Biochemist: The binder covers a surface made mostly of β-strands on its target, a DUF4878 domain-containing protein from Bdellovibrionota.

The target sequence is MKLNLLVIMFLSLSFGCTKKMGPEESLREFVRLSINGKMDKSTLLDSTTGNLKNELDALDEDQMSKYLKVEGASRDSFRVNLNNCQPTICFLTYTLKYEQSSNGAKSFDVELKKMAELRLVEEKWLLADITDIKTYYQAEQPIEP

The starting minibinder, 68 residues long, is DVVEQLEFEVPYGGRRRTVTFYRYADGSAEVVISDGDPLRPLKQQAIADELRDEFDLPDDVEFEFIAQ

Here is the predicted structure of the unmutated complex.
């Protein structure tokens, strides 16, 4: 009798879990939290696995605070350019653009092209690694005459 | 003769491995990975697809991946 209740509760949990986020949706949410300064340490570690989680878990408080973006960018855009996926592992190449202002006098555009490795762990797509492919840290302005 | 080149680093257990793309005048393409361990096939495919997109290469360009 008591075993049947546990099985029923287990099945109820399965019915309560509707659509799960795919790998692209999971990456987009991770990036959004980071850019908006809404990522905290607990969420960061819960969203990561493998090599990336180990590296983040090893950071001290000062290193972690620098890793977490407190002040996000304005006018951000995120695009997955390419995907190479198998049932439990995906490589997503993406572009992240945002404007970063300091001093209020000048701003510059940041454009990052990165490759994320995501792994399916307990029905969630977690980030296992990030590769920086290309980075621009300066304003994208035409060359002056 | 090398006509295009791109270098980036791949994280590996707290260190970084260098990945260098070369394109040659005869149209062939090559990716050299430091540290001797080859990348997994799916990651190689992802890198090749990215490089084809970045440099507007034909879909039939084959990449030779070389671990040093």
């Amino acid at each position: 009798m008591k075993l049947n209740l546990l099985v029923i509760m287990f099945l109820s949990l399965s019915f309560g879990c509707t659509k799960k986020m795919g790998p692209e949706e999971s990456l987009r949410e991770f990036v959004r939290l980071s850019i908006n300064g809404k990522m905290d340490k607990s969420t960061l570690l819960d969203s990561t696995t493998g090599n990336l989680k180990n590296e983040l878990d090893a950071l001290d408080e000062d290193q972690m605070s620098k890793y977490l973006k407190v002040e996000g960018a304005s006018r951000d855009s995120f695009r997955v350019n390419l995907n190479n996926c198998q049932p439990t592992i995906c490589f997503l190449t993406y572009t992240l653009k945002y404007e970063q202002s300091s001093n209020g006098a000048k701003s510059f555009d940041v454009e990052l092209k990165k490759m994320a490795e995501l792994r399916l762990v307990e029905e969630k797509w977690l980030l296992a690694d990030i590769t920086d492919i290309k980075t621009y840290y300066q304003a994208e302005q035409p060359i002056e005459p | 003769d090398v006509v295009e080149q791109l270098e980036f680093e791949v994280p590996y257990g707290g260190r970084r491995r260098t990945v260098t793309f070369y394109r040659y005048a005869d149209g062939s393409a090559e990716v050299v990975i430091s540290d001797g361990d080859p990348l997994r096939p799916l990651k190689q495919q992802a890198i090749a697809d990215e490089l084809r997109d970045e440099f507007d290469l034909p879909d039939d360009v084959e990449f030779e991946f070389i671990a040093q």

How does it sit there?

Structural biologist: Its first helix lies across the target's Asn84, Phe91, Thr93 and Met115, while its first strand meets Thr131 and Ile133. All structures and binding outcomes here come from computation, not measurement. Each variant is built on the best design so far, the incumbent, and compared with it.

Biochemist: What happens with glutamate in place of Ile47, a binder helix residue resting on the target's Met115?

Structural biologist: The variant underperforms badly in silico, with no reliable binding mode. Burying a carboxylate against methionine probably costs water contacts that nothing repays.

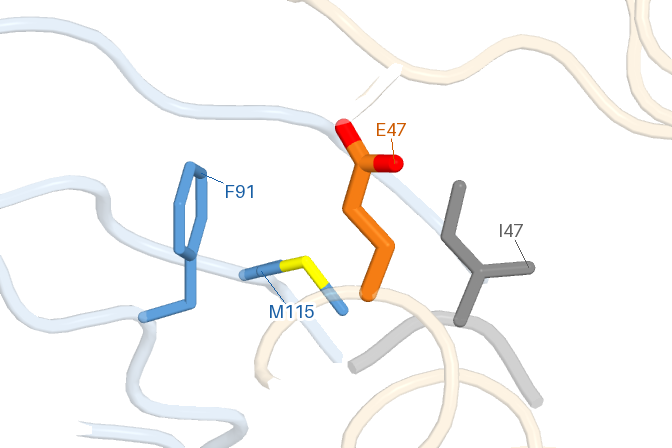
Glutamate in place of Ile47, overlaid on the incumbent's pose near Phe91 and Met115, with the old side chain gray, the new one orange and target residues blue. Here and below, any dashes link polar atoms that lie close in one sampled model; the text follows the consensus of the predictions, so the two can differ.

Biochemist: Take alanine in place of Gly14, glycine in place of Lys43 and methionine in place of Gln45. The loop glycine grazes the target's Asn51 and Glu55; in the helix, the lysine lies on Phe91 and the glutamine hydrogen-bonds to Asn84.

Structural biologist: That is predicted to be strongly deleterious, and no convincing complex forms. Glycine may loosen the helix, and methionine cannot replace the amide's hydrogen bond, but their effects are inseparable here.

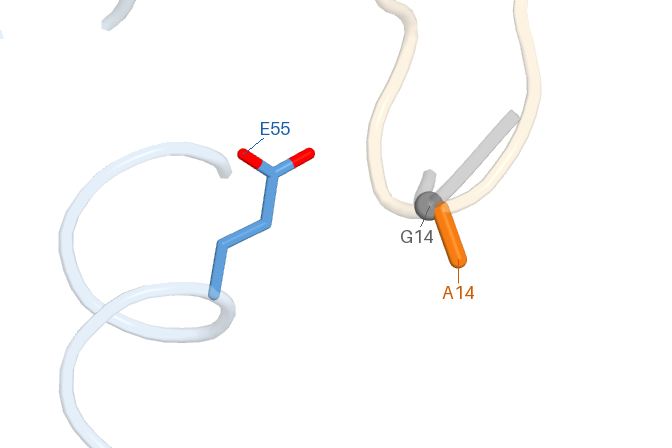
Alanine in place of Gly14, overlaid on the incumbent's pose near the target's Glu55.

Biochemist: And leucine in place of both Phe8 and Ala46? The strand's phenylalanine covers the target's Thr131 and Ile133, and the helix's alanine nestles against Asn84, Phe91 and Met115.

Structural biologist: In silico it underperforms by a wide margin, its placement uncertain. Leucine could be too bulky for the alanine's niche, too small to replace the ring, or both.

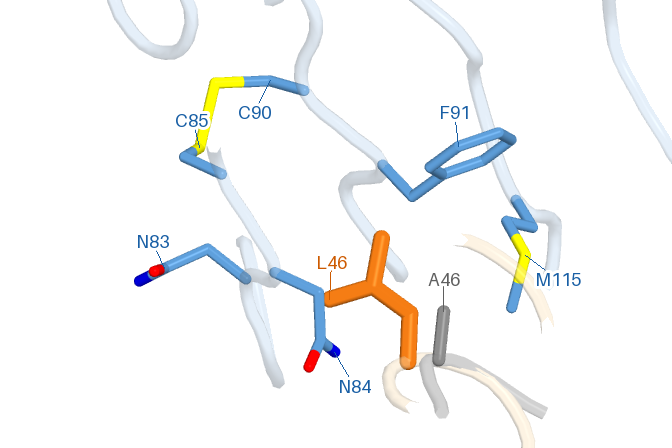
Leucine in place of Ala46, overlaid on the incumbent's pose near the target's Asn84, Phe91 and Met115.

Biochemist: What about arginine in place of both Leu42 and Glu50? The leucine touches the target's Asn84, Gln86 and Phe91; the glutamate touches Thr93 and Ile133 and pairs with Lys113.

Structural biologist: The pair is predicted to be highly deleterious, leaving no trustworthy pose. A long positive side chain beside the target's Lys113 is one plausible cause.

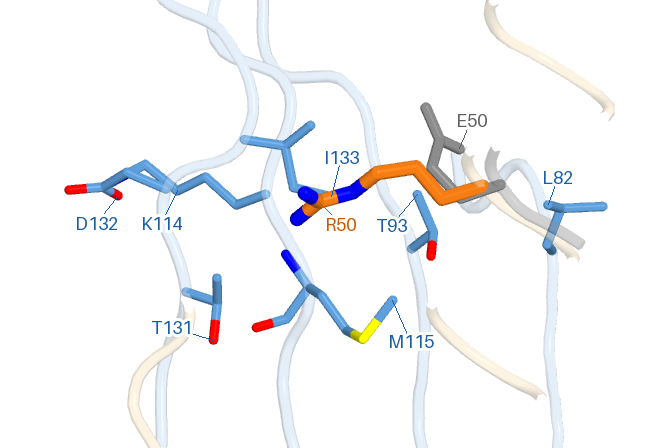
Arginine in place of Glu50, overlaid on the incumbent's pose near the target's Thr93, Met115 and Ile133.

Biochemist: Consider isoleucine in place of Phe8, alanine in place of Pro11 and glycine in place of Leu42. The first two lie on the target's Thr131, the ring also on Ile133, and the leucine on the Phe91 patch.

Structural biologist: This variant underperforms severely in silico and cannot be docked with confidence. All three side chains shrink, so the lost packing may add up.

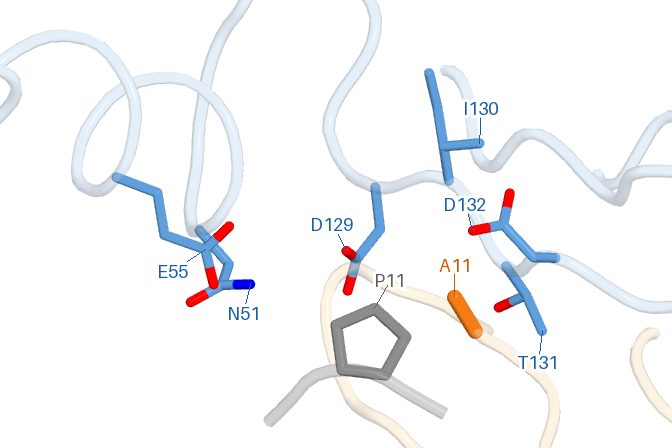
Alanine in place of Pro11, overlaid on the incumbent's pose near the target's Asp129, Ile130 and Thr131.

Biochemist: How does histidine in place of Asp53 fare? That helix aspartate only brushes the target's Leu82.

Structural biologist: It is predicted to be neutral, so the incumbent stays. The ring does settle against Leu82, apparently adding too little to matter.

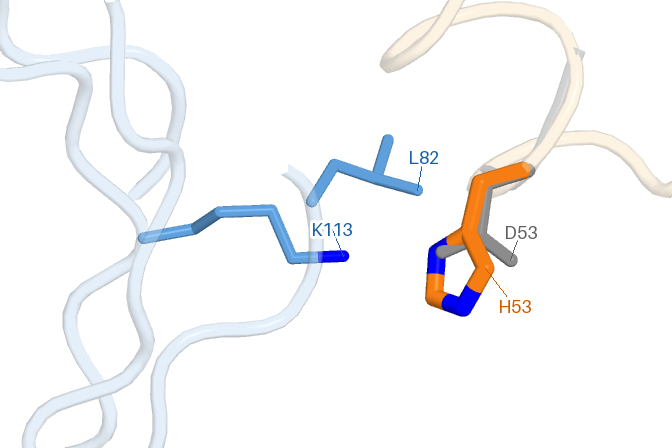
Histidine in place of Asp53, with the target's Leu82 and Lys113.

Biochemist: Now lysine in place of Glu9, asparagine in place of Pro11 and phenylalanine in place of Lys43. The glutamate skims the target's Thr131 and Asp132, the proline rests on Thr131, and the lysine on Phe91.

Structural biologist: Together they are predicted to be very deleterious, with no dependable arrangement of the chains. Losing proline's nonpolar ring or lysine's flexibility could contribute, though neither is isolated.

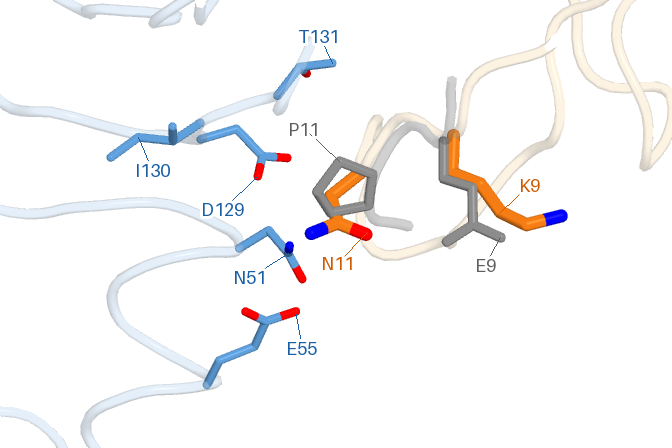
Asparagine in place of Pro11 and lysine in place of Glu9, with the target's Asp129, Ile130 and Thr131.

Biochemist: What of glutamate in place of Ser34, a binder loop residue with no lasting target contact?

Structural biologist: It outperforms the incumbent in silico and is carried forward. The glutamate makes no lasting contact either, so the interface does not explain the gain.

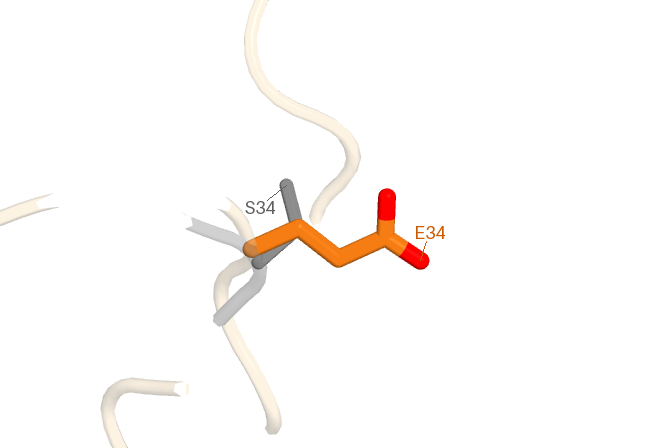
Glutamate in place of Ser34, with no target residue near enough to draw.

Biochemist: Suppose we have glutamate in place of Leu42 and alanine in place of Glu50. The leucine meets the target's Asn84, Gln86 and Phe91, while the glutamate lies against Thr93 and forms a salt bridge with Lys113.

Structural biologist: The combination is predicted to be beneficial and becomes the incumbent. Of those partners, Glu42 keeps only Phe91 and Ala50 only Thr93. The binder's Lys43 gains packing on the target's Met115 and a salt bridge to Asp129, and its Asp53 hydrogen-bonds to Asn81, although its Gln45 and Ala46 lose contacts with Asn84. The helix may seat better, but neither substitution can claim the credit alone.

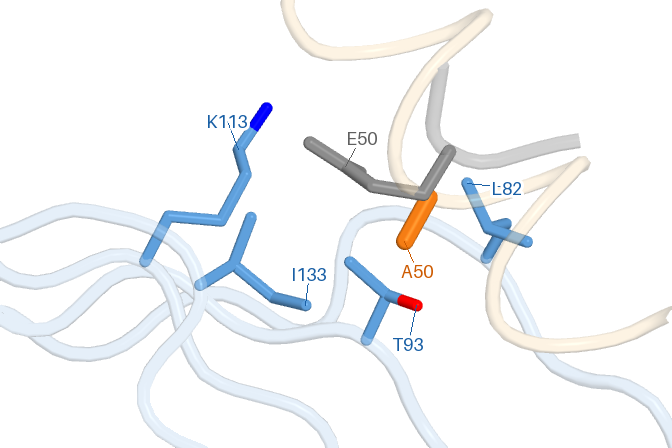
Alanine in place of Glu50, with the target's Leu82, Thr93, Lys113 and Ile133.

Biochemist: Then arginine in place of Phe8, valine in place of Ile33 and serine in place of Arg40? The phenylalanine covers the target's Thr131 and Ile133, the strand isoleucine has no regular partner, and the loop arginine pairs with Glu117 near the like-charged Arg119.

Structural biologist: That underperforms heavily in silico. The binder shifts: its Arg8 lies on the target's Tyr137, its Ser40 hardly reaches Phe91, and its Tyr12 finds Phe30. Replacing an aromatic anchor with a charge may be what dislodges it.

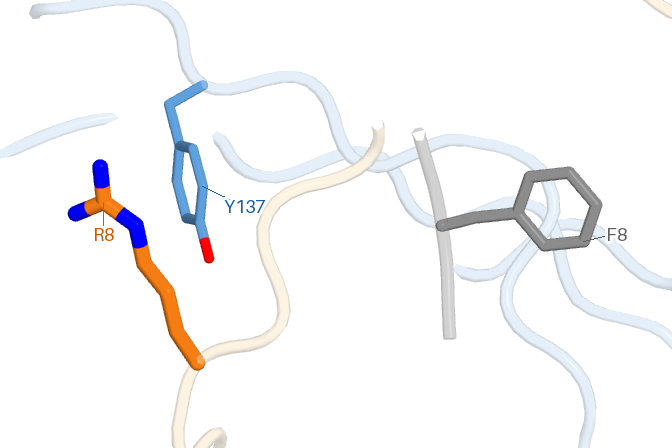
Arginine in place of Phe8 near the target's Tyr137, with the old binder overlaid on the new pose.

Biochemist: How about arginine in place of Glu7, proline in place of Leu39 and histidine in place of Asp53? The first two, in a strand and a loop, have no stable target contacts. The aspartate now touches the target's Leu82, hydrogen-bonds to Asn81 and pairs with Lys113.

Structural biologist: This variant outperforms the incumbent in silico and replaces it. His53 leans on Asn81 and Leu82, and the binder's Lys43 adds a salt bridge to the target's Glu117, while its Glu54 loses some packing. Arg7 and Pro39 still lack steady partners. Proline might stiffen the loop, but histidine alone was neutral in an earlier background, and the source of the gain is unresolved.

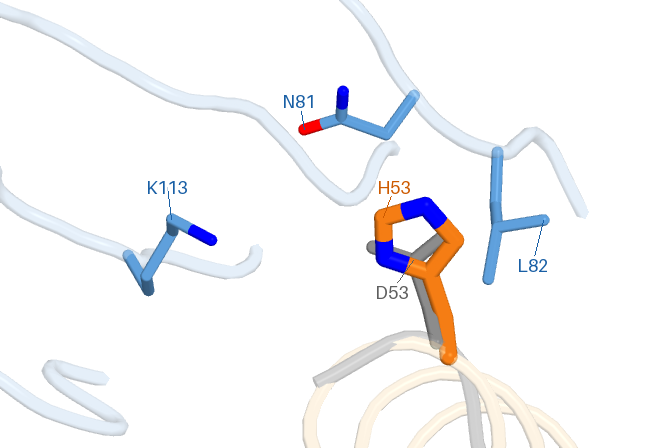
Histidine in place of Asp53, with the target's Asn81, Leu82 and Lys113.

Biochemist: What does leucine in place of Ala50 do, where the methyl group sits on the target's Thr93?

Structural biologist: It is predicted to be deleterious. Leucine reaches Met115 and Ile133 as well, but the binder's Leu6 and Phe8 lose the target's Ile133, and its Lys43 loses Met115. The extra bulk seems to displace useful neighboring contacts.

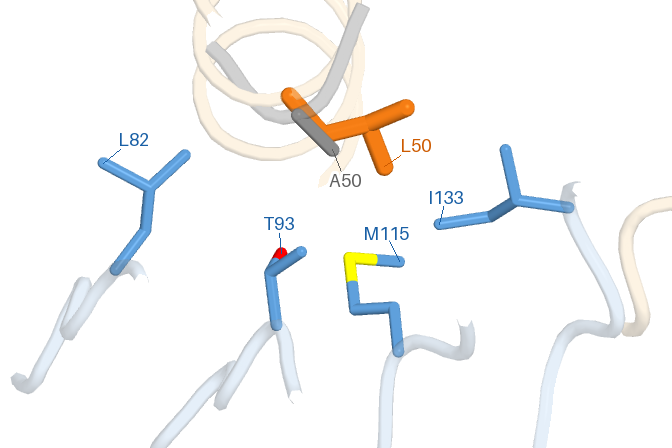
Leucine in place of Ala50, with the target's Thr93, Met115 and Ile133.

Biochemist: Take phenylalanine in place of Leu6, which lies on the target's Ile133 and Lys134, with glutamate in place of Ala46, which meets Asn84, Phe91 and Met115.

Structural biologist: The variant underperforms drastically in silico, without a credible pose. Both variants that enlarge the binder's Ala46 fare this way, suggesting a tight space, though each carries another substitution.

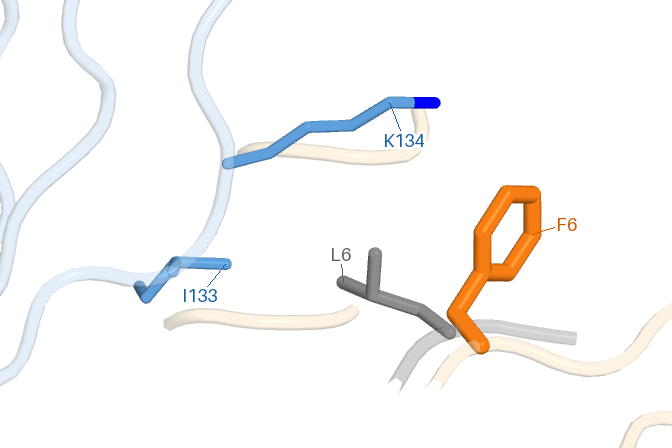
Phenylalanine in place of Leu6, overlaid on the incumbent's pose near the target's Ile133 and Lys134.

Biochemist: And lysine in place of Asp49, phenylalanine in place of His53 and glutamine in place of Glu54? Along this helix, the aspartate hydrogen-bonds to the target's Asn84, the histidine touches Asn81 and Leu82, and the glutamate pairs with Lys113 while packing and hydrogen-bonding with Tyr136.

Structural biologist: The set is predicted to be deleterious. Phe53 keeps both partners, but Lys49 merely grazes Leu82 and Asn84, and Gln54 retains only its hydrogen bond. The binder's Leu6, Phe8 and Lys43 each lose a contact too. Weaker polar anchoring may let the interface loosen.

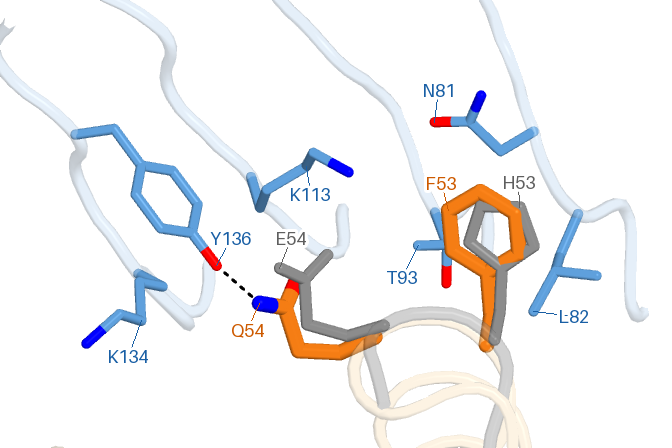
Glutamine in place of Glu54 and phenylalanine in place of His53, with the target's Asn81, Leu82, Lys113 and Tyr136.

Biochemist: What about serine in place of Glu42, which rests on the target's Phe91, and valine in place of Glu54, the partner of Lys113 and Tyr136?

Structural biologist: The predicted effect is neutral, and the incumbent stands. Ser42 scarcely meets Gln86 and Phe91, Val54 packs against Lys113 and Lys134, and the binder's His53 gains a hydrogen bond to the target's Lys113. These may offset the lost salt bridge, which looks replaceable.

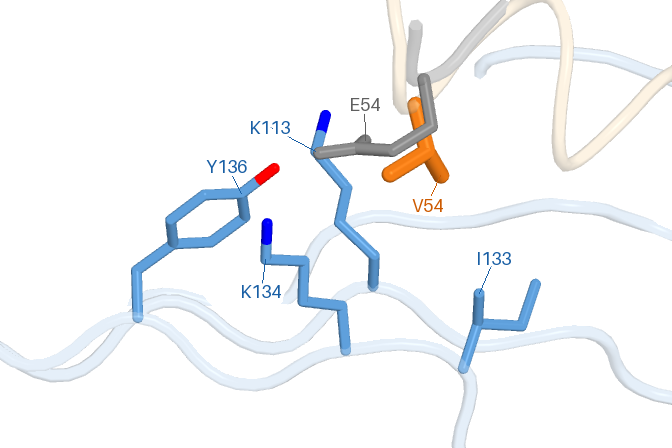
Valine in place of Glu54, with the target's Lys113, Lys134 and Tyr136.

Biochemist: Consider isoleucine in place of Arg40, the loop residue paired with the target's Glu117 and close to Arg119.

Structural biologist: That is predicted to be neutral and is not kept. Isoleucine finds no consistent partner, and the binder's Glu42 trades the target's Phe91 for Gln86. Losing an attraction and a repulsion together may roughly cancel.

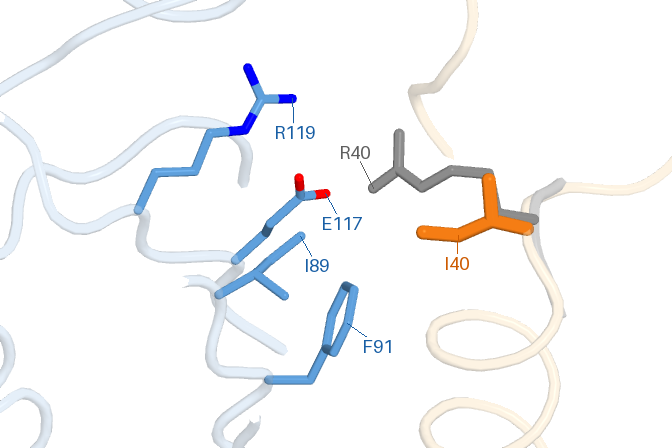
Isoleucine in place of Arg40, with the target's Phe91, Glu117 and Arg119.

Biochemist: And glutamine in place of Ala50, against the target's Thr93?

Structural biologist: In silico it underperforms greatly, and no clear binding mode remains. Glutamine probably crowds the site, offering neither leucine's nonpolar packing nor the original glutamate's salt bridge to the target's Lys113.

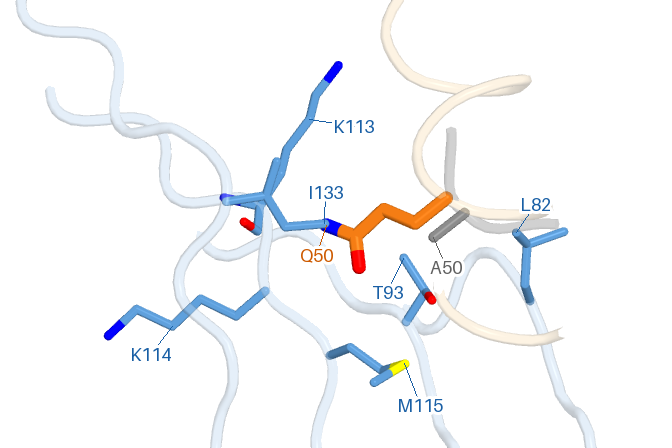
Glutamine in place of Ala50, overlaid on the incumbent's pose near the target's Thr93, Lys113 and Met115.

Biochemist: Which design comes out best overall?

Structural biologist: The one carrying Arg7, Glu34, Pro39, Glu42, Ala50 and His53. It far outperforms the starting binder in silico, with a confidently modelled interface.

Its sequence is DVVEQLRFEVPYGGRRRTVTFYRYADGSAEVVIEDGDPPRPEKQQAIADALRHEFDLPDDVEFEFIAQ

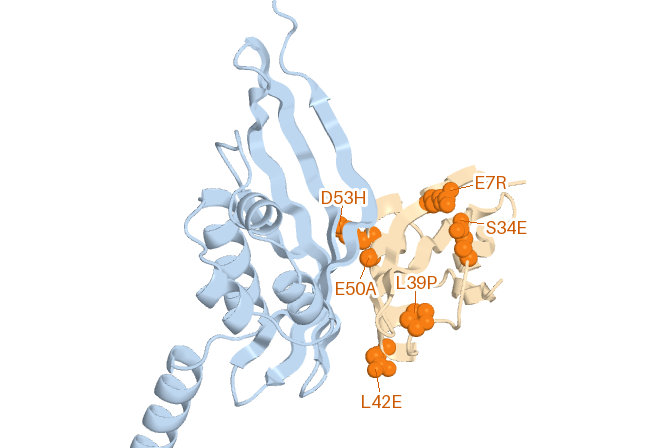
The whole final complex, with the target pale blue, the binder pale orange and side chains that differ from the start as orange spheres.

Biochemist: So what does this target want from a binder?

Structural biologist: The predictions favor a helix with a nonpolar center facing the target's Phe91, Thr93 and Met115. On the binder, that means a hydrophobic Ile47 and a small Ala50, and probably a small Ala46. Its Lys43 suits the edge, laying its chain on the target's Phe91 and Met115 while its charge reaches Glu117 and Asp129.

They also favor keeping the binder's Leu6, Phe8 and Pro11 along the target strand from Asp129 to Lys134, and its Asp49 bonded to the target's Asn84, although these are changed only in combinations. A ring at binder position 53 fits the target's Asn81 and Leu82, while binder positions 40, 42 and 54 appear more forgiving.

What the predictions disfavor is a carboxylate at binder position 47, leucine or glutamine in place of Ala50, and probably added bulk at 46 or loss of the ring at 8. An extra contact is a poor bargain when it displaces its neighbors.